User: The target is a DUF4435 domain-containing protein from Brachyspira.

Target sequence: MRIIVEGDSDKKFLECYLKYLNITNYTKIVAIGGKNNIINHIELKKEDFIIIFDADDDYNKSKINIENQLDKLNIKNDKIFLFPNNKDNGDLETLIEKIAIHKEVIHCYDNYTICIDSLINKIPNLKHQAKKSKVFAYMSGFGFKNNIKAEEFDLTPYADFDNIYLNDLKEFLLNIFK

Starting minibinder: GVRLISETPNIVRYEVDTSDQFEAGDEAVRALARRLGITPDEVYDLYDVSVAERKPGKIVIQFKKSN

Modelled complex:
């Protein structure tokens, strides 16, 4: 069973969370580099997979976008979860903000983002921060690096993995990986 | 036909003479497996396999090392 996610922050969060749940019977987590890249991935016909993406601004539209890409590939798969909780709009950042133990670190990043946003129109080529940069900033503040192994980084001191806001994700994962 | 077109430490690309991306994937995976002396299943374990480019009658398959 492969786990298909949008990006590297999603992959690293799930590596930590699956370890916490003692789920080891998946092949790997694949970060496909964006919500529209399902159509380009060859691995999806090799073995069974699940999809864990963001709901973003419109849960139903995001789910339909995934289903349309799968239809173009002639792949039937209904094992889809959209962050934060498979029903509300939002993303992994929404989820992390609710379960983060050190919310003051998230507020520091928000202030940095406000500062950058005020400069966008003043500095040529300056861009808004990349999607998931808040999640990465939070994790990196506690030692996460892009190439750190899952056994070398533990998010449980910094995120409440027993929070009831995770129950929908937990049930989805436990039902698939029994 | 299948041919290696670029190789860096983390990314390998093959061009395949087909318009079917899953056929292109199969041929490119076999080519990389032969080059590395490993099985096709081991290629799928070590690399994320995707389409990098579509050309008339050709598809470029990219192998990005899984971390």
């Amino acid at each position: 069973m492969r786990i298909i996610v949008e990006g590297d922050s999603d992959k690293k969060f799930l590596e930590c969370y699956l370890k916490y749940l003692n789920i080891t019977n998946y092949t790997k987590i694949v970060a496909i580099g964006g919500k529209n890249n399902i159509i380009n991935h060859i691995e999806l016909k090799k073995e069974d997979f699940i999809i864990i993406f963001d709901a973003d601004d419109d849960y139903n539209k995001s789910k339909i976008n995934i289903e349309n890409q799968l239809d173009k590939l002639n792949i039937k798969n209904d094992k889809i979860f959209l962050f934060p909780n498979n029903k509300d709009n939002g993303d992994l950042e929404t989820l992390i903000e609710k379960i983060a133990i050190h919310k003051e670190v998230i507020h520091c990043y928000d202030n940095y983002t406000i500062c950058i946003d005020s400069l966008i129109n003043k500095i040529p080529n300056l861009k808004h921060q990349a999607k998931k940069s808040k999640v990465f900033a939070y994790m990196s503040g506690f030692g996460f690096k892009n190439n750190i192994k899952a056994e070398e980084f533990d998010l449980t001191p910094y995120a409440d993995f027993d929070n009831i806001y995770l129950n929908d994700l937990k049930e989805f994962l436990l039902n698939i990986f029994k | 036909g299948v041919r290696l077109i670029s190789e860096t430490p983390n990314i390998v690309r093959y061009e395949v003479d087909t318009s079917d991306q899953f056929e292109a994937g199969d041929e490119a995976v076999r080519a990389l497996a032969r080059r590395l002396g490993i099985t096709p299943d081991e290629v799928y374990d070590l690399y994320d396999v995707s389409v990098a480019e579509r050309k008339p009658g050709k598809i470029v398959i990219q192998f990005k090392k899984s971390n």

Advisor: All structures and binding effects discussed here are computed, not measured.

User: What does F22I+L46E+S66N do to the binder?

Advisor: F22 rests against target I42, K45 and L73, S66 hydrogen-bonds to target K28, and L46 has no steady partner. Predicted affinity is far lower, with no reliable binding arrangement. Isoleucine may be too short for that hydrophobic patch, though the other swaps could contribute.

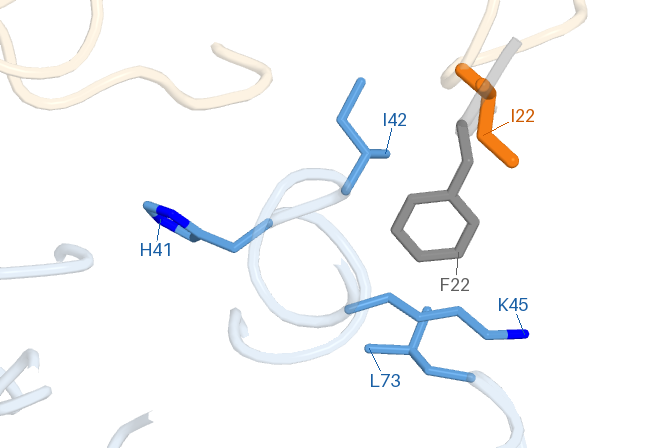
F22I by target I42, K45 and L73, with the old side chain gray, the new orange and target residues blue. Throughout, dashed lines are the polar contacts of just the one model drawn; the text counts only contacts that most of the models share.

User: And N10R+F22W+Y44W?

Advisor: N10 makes no lasting contact, F22 covers that patch, and Y44 touches target E43 and K46 while its backbone bonds to K28. Predicted affinity is higher, making this the running best. W22 keeps the same partners, W44 adds target I42 and a backbone bond to R2, and binder S66 gains a backbone bond to target K11. R10 stays uninvolved, so the larger rings may help by burying more surface.

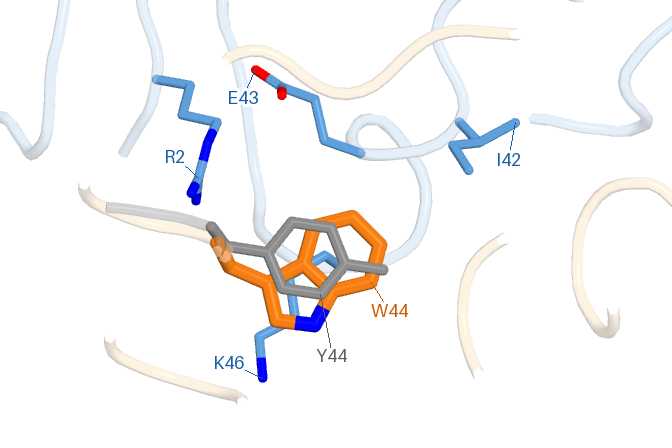
Y44W by target R2, I42, E43 and K46.

User: From there, what about Q21Y+W44H+V49Y?

Advisor: Q21 bonds to the backbone of target I39, V49 pairs backbones with target I42, and both side chains touch I42, as W44 does. The swaps are predicted to diminish binding sharply. The binder docks differently, with Y21 on target H41 and E43, H44 around G7 and G33, and Y49 by A31 and I32. The cluster around I42 apparently cannot accommodate this combination.

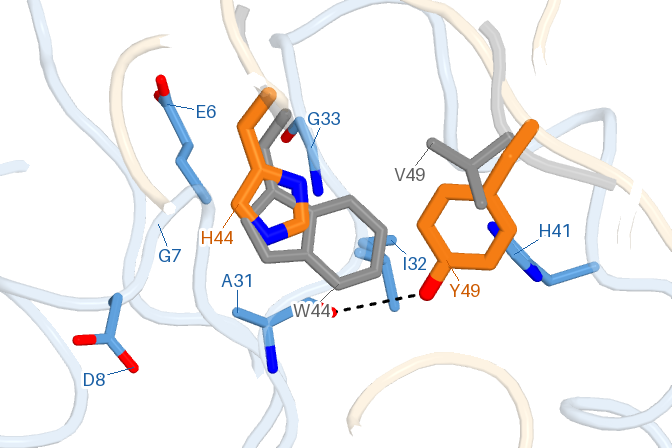
W44H+V49Y near target G7, A31, I32 and G33, with the old binder laid onto the new pose.

User: How does V49Y+S50G+N67Q fare?

Advisor: V49 and S50 lie along target I42 and H41, while N67 grazes target K11. Predicted affinity falls far below the running best, and placement is uncertain. Tyrosine may crowd the interface, and glycine may loosen the strand.

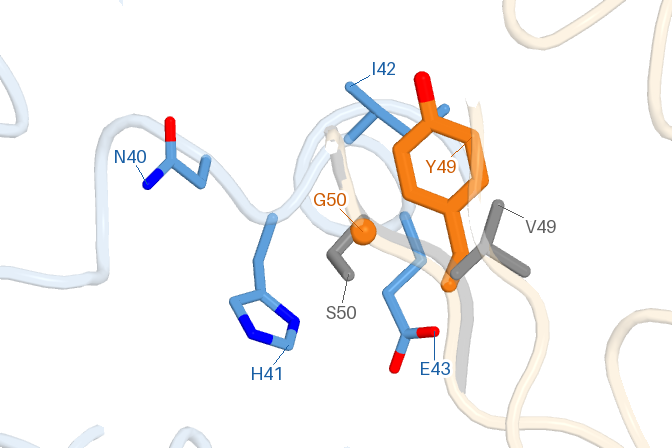
V49Y+S50G by target H41, I42 and E43, overlaid on the earlier pose.

User: Next is R10N+D20N+W44Y.

Advisor: Of these, only W44 steadily touches the target, at R2, K28, I42, E43 and K46. Predicted affinity is about unchanged, so the running best stays. Y44 keeps the backbone bonds but leaves I42, and binder D45 loses a salt bridge to target R2. Since positions 10 and 44 have reverted, F22W probably supplied the earlier gain, although D20N clouds the comparison.

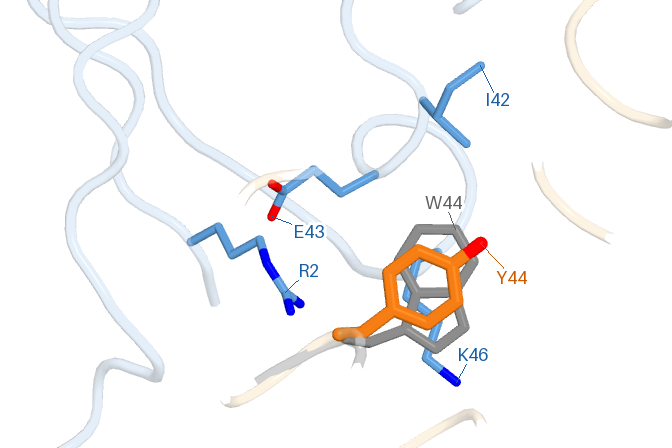
W44Y by target R2, I42, E43 and K46.

User: What happens with D41E+V49A+R54Q?

Advisor: D41 forms a salt bridge with target K46, V49 sits on target I42, and R54 hydrogen-bonds to target N40. This round is predicted to diminish binding greatly, and no dependable complex emerges. Alanine offers less hydrophobic surface and suits strands poorly, but both polar contacts may suffer too.

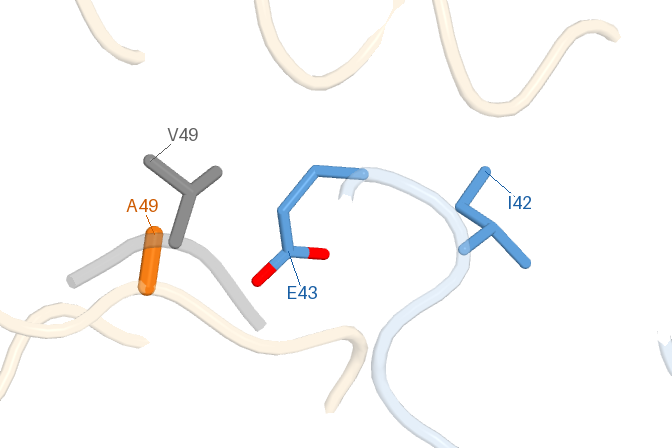
V49A by target I42 and E43.

User: And Q21R+S50P+S66A?

Advisor: Q21 meets target I39 and I42, S50 meets H41, and S66 bonds to K11 and K28. Predicted affinity is much lower, with the docking unresolved. Proline could distort the strand, and alanine lacks serine's hydrogen-bonding hydroxyl.

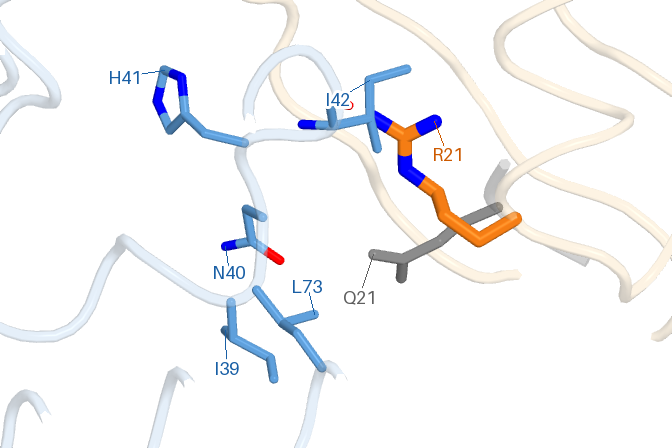
Q21R by target I39, N40 and I42, overlaid on the earlier pose.

User: What about D45K+R54K+N67Y?

Advisor: D45 pairs with target R2, R54 bonds to N40, and N67 brushes K11. The swaps are predicted to diminish binding substantially. K45 only skims target R2 and K28, K54 has no steady partner, Y67 remains marginal, and binder D41 loses target K46. Placing lysine near positive residues may hurt, as may losing the N40 bond.

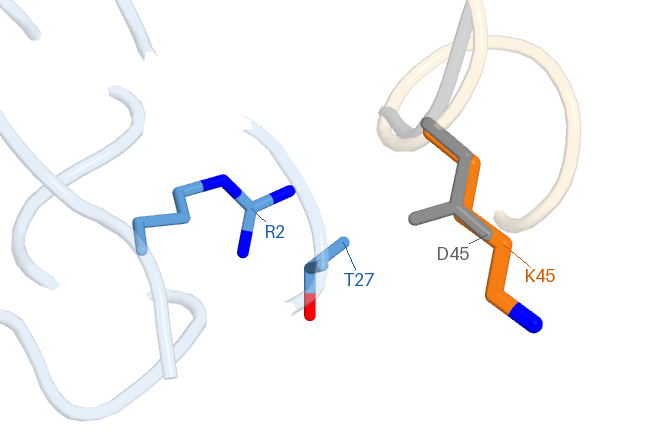
D45K by target R2 and T27.

User: How about D41L+D48Y+R54A?

Advisor: D41 and R54 engage target K46 and N40. D48 forms a salt bridge with target K28 and touches V30, though it lies near the like-charged E43. Predicted affinity drops steeply, without a trustworthy pose. Any relief of repulsion is probably outweighed by removing these polar partners.

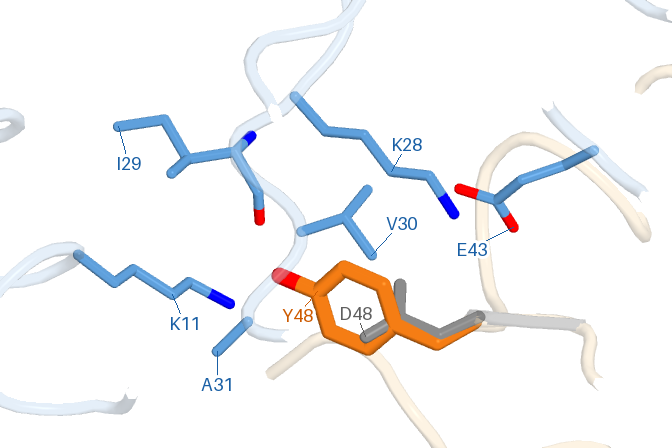
D48Y by target K28, V30 and E43, overlaid on the earlier pose.

User: What does D45E+V49Q+I61V do?

Advisor: D45 pairs with target R2, while V49 and I61 both touch target I42. Predicted affinity is far lower, and the model cannot place the binder reliably. A polar glutamine and a shorter valine may cover I42 poorly.

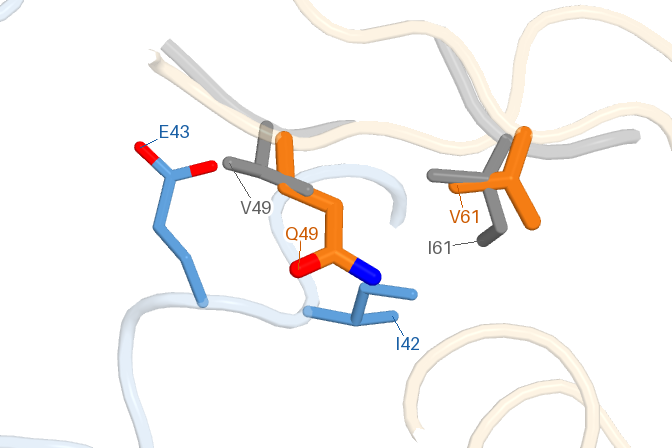
V49Q+I61V by target I42 and E43.

User: And G25T+D41W+W44Q?

Advisor: G25 just grazes target I42, D41 pairs with K46, and W44 spans I42, E43 and K46. The set is predicted to diminish binding severely, leaving the complex ill-defined. Losing the ring and the charge could both matter, and threonine may crowd the space glycine leaves.

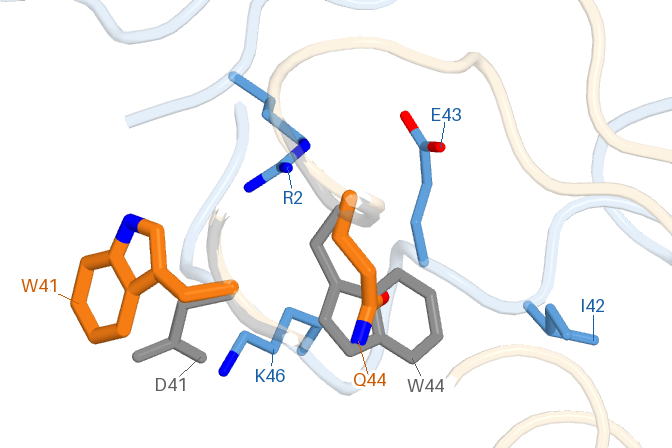
W44Q+D41W by target I42, E43 and K46, overlaid on the earlier pose.

User: What if it is D45E+V49Q+R54K?

Advisor: The original residues contact target R2, I42 and N40, respectively. Predicted affinity is much lower, with no settled pose. I61 is intact here, so suspicion falls on the shared D45E+V49Q, though R54K may also cost something.

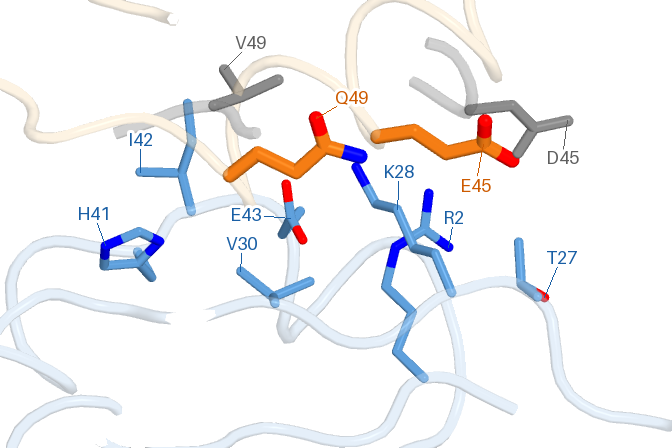
V49Q+D45E by target R2, I42 and E43, overlaid on the earlier pose.

User: Next, Q21P+V49P+V51I?

Advisor: Q21 bonds to target I39, while V49 and V51 pair backbones with target I42 and N40. This is predicted to diminish binding greatly, and docking is uncertain. Proline has no backbone NH, so it likely disrupts the strand pairing and may strain the helix at 21.

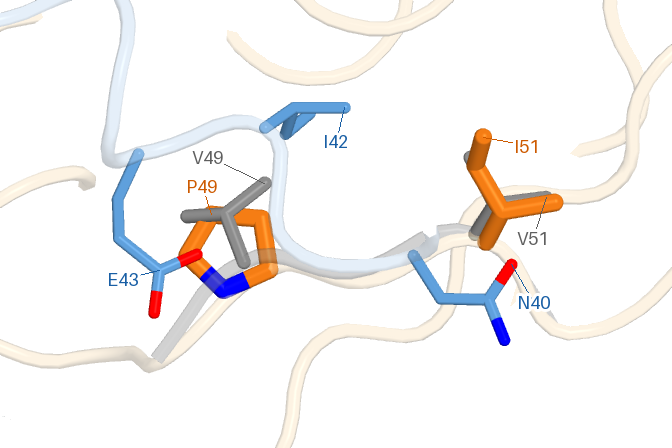
V49P+V51I by target N40, I42 and E43.

User: And Q21I+W44Q+V49A?

Advisor: All three original side chains touch target I42. Predicted affinity is far lower, and no convincing arrangement appears. Removing the ring and trimming the valine plausibly uncovers I42, while isoleucine's own effect is unclear.

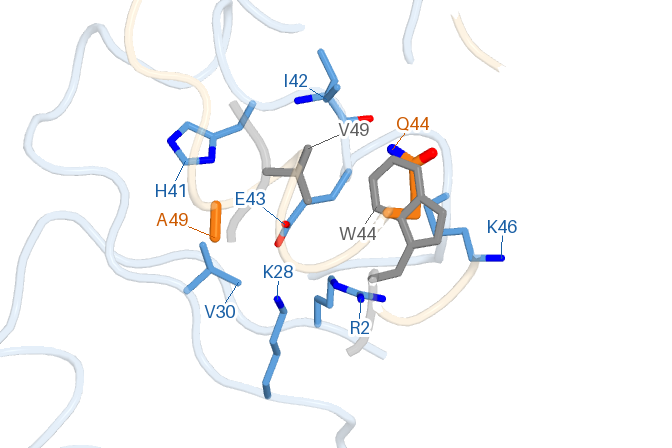
W44Q+V49A by target I42, E43 and K46, overlaid on the earlier pose.

User: How does Q21R+S50N+R54E compare?

Advisor: Q21 contacts target I39 and I42, S50 touches H41, and R54 bonds to N40. Predicted affinity is markedly lower. R21 bonds to target I39 and N40 and N50 keeps H41, but E54 has no steady partner. R21 and binder I61 are off target I42, and binder W22 leaves target L73, suggesting that the new hydrogen bond cannot repay the lost packing.

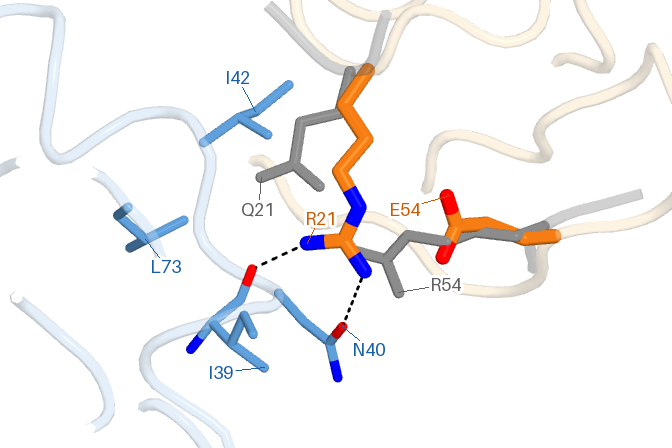
Q21R+R54E by target I39, N40, I42 and L73.

User: What about D45E+D48M+N67K?

Advisor: D45 and D48 pair with target R2 and K28, and N67 skims K11. The swaps are predicted to diminish binding heavily, with placement in doubt. Methionine cannot form the K28 salt bridge, and lysine may be repelled by K11.

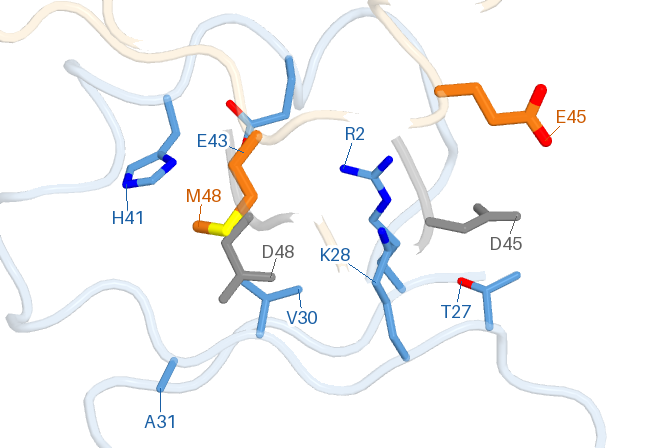
D48M+D45E by target R2, K28, V30 and E43.

User: And D41T+W44F+D45E?

Advisor: The aspartates pair with target K46 and R2, flanking W44 on I42, E43 and K46. Predicted affinity is far lower, without a credible pose. Phenylalanine preserves a ring, so losing the charge at 41 is a likelier cause, though D45E remains a suspect.

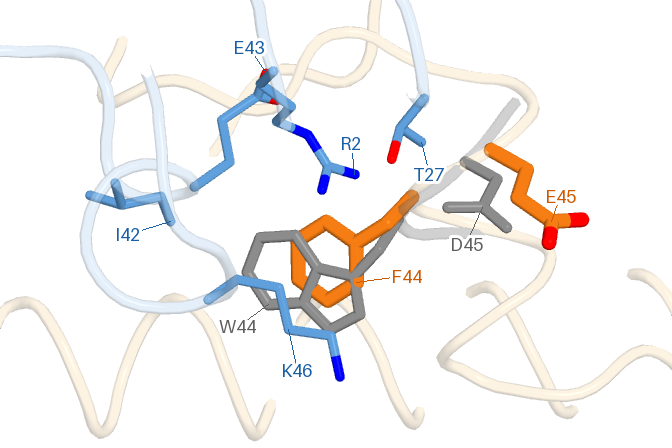
W44F+D45E by target R2, I42, E43 and K46, overlaid on the earlier pose.

User: What does Q21M+W44F+I59L do?

Advisor: Q21 bonds to target I39 and touches I42, W44 lies across I42, E43 and K46, and I59 has no steady partner. The combination is predicted to boost binding and becomes the running best. M21 gives up the I39 bond but nestles against target N40, I42 and L73. F44 keeps tryptophan's contacts and L59 stays uninvolved, while binder D45 and I61 lose target R2 and I42. Methionine's flexible, nonpolar chain plausibly suits this patch, though no swap is isolated.

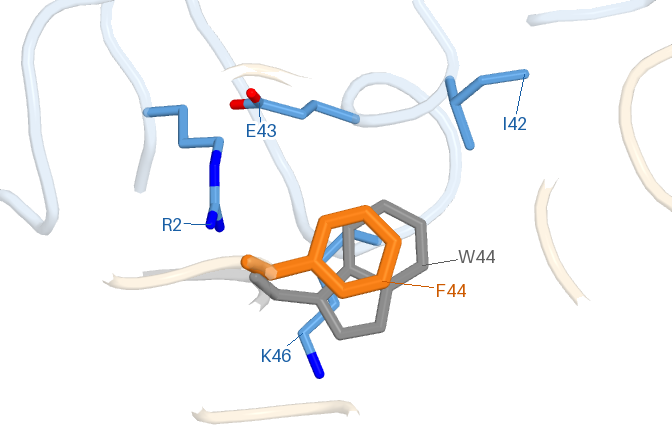
W44F by target R2, I42, E43 and K46.

User: Which design is best overall?

Advisor: That one, which carries N10R+Q21M+F22W+Y44F+I59L relative to the start. Its predicted affinity is far higher than the starting design's, and its interface is modelled with confidence.

Final sequence: GVRLISETPRIVRYEVDTSDMWEAGDEAVRALARRLGITPDEVFDLYDVSVAERKPGKLVIQFKKSN

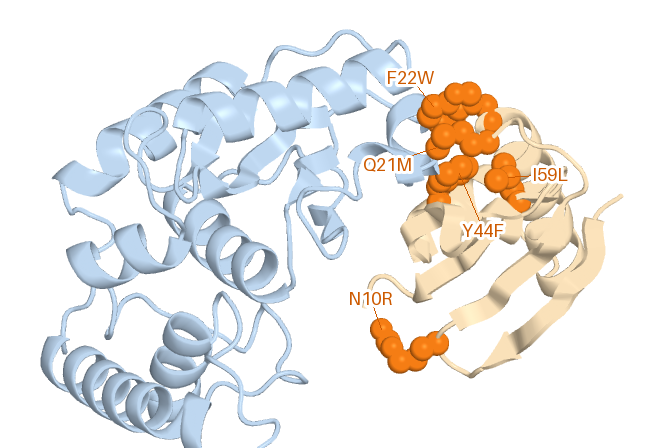
The final complex, with the target pale blue, the binder pale orange and changed side chains as orange spheres.

User: What does this target want from a binder?

Advisor: The predictions favor hydrophobic cover around target I42 and L73: methionine at binder 21, tryptophan at 22, which also reaches target K45 and I75, and phenylalanine, tyrosine or tryptophan at 44. They favor valines at 49 and 51, in a strand that pairs backbones with target I42 and N40. Around this core, keep binder D41 and D48 for target K46 and K28, R54 for target N40, and S66 for target K11 and K28. The salt bridge from binder D45 appears dispensable, although every design replacing that residue fares poorly.

Avoid proline or glycine in the strand, replacements for V49, arginine at 21, glutamine or histidine at 44, and removal of those charged partners. Because the swaps come in groups, these preferences are inferences from combined effects.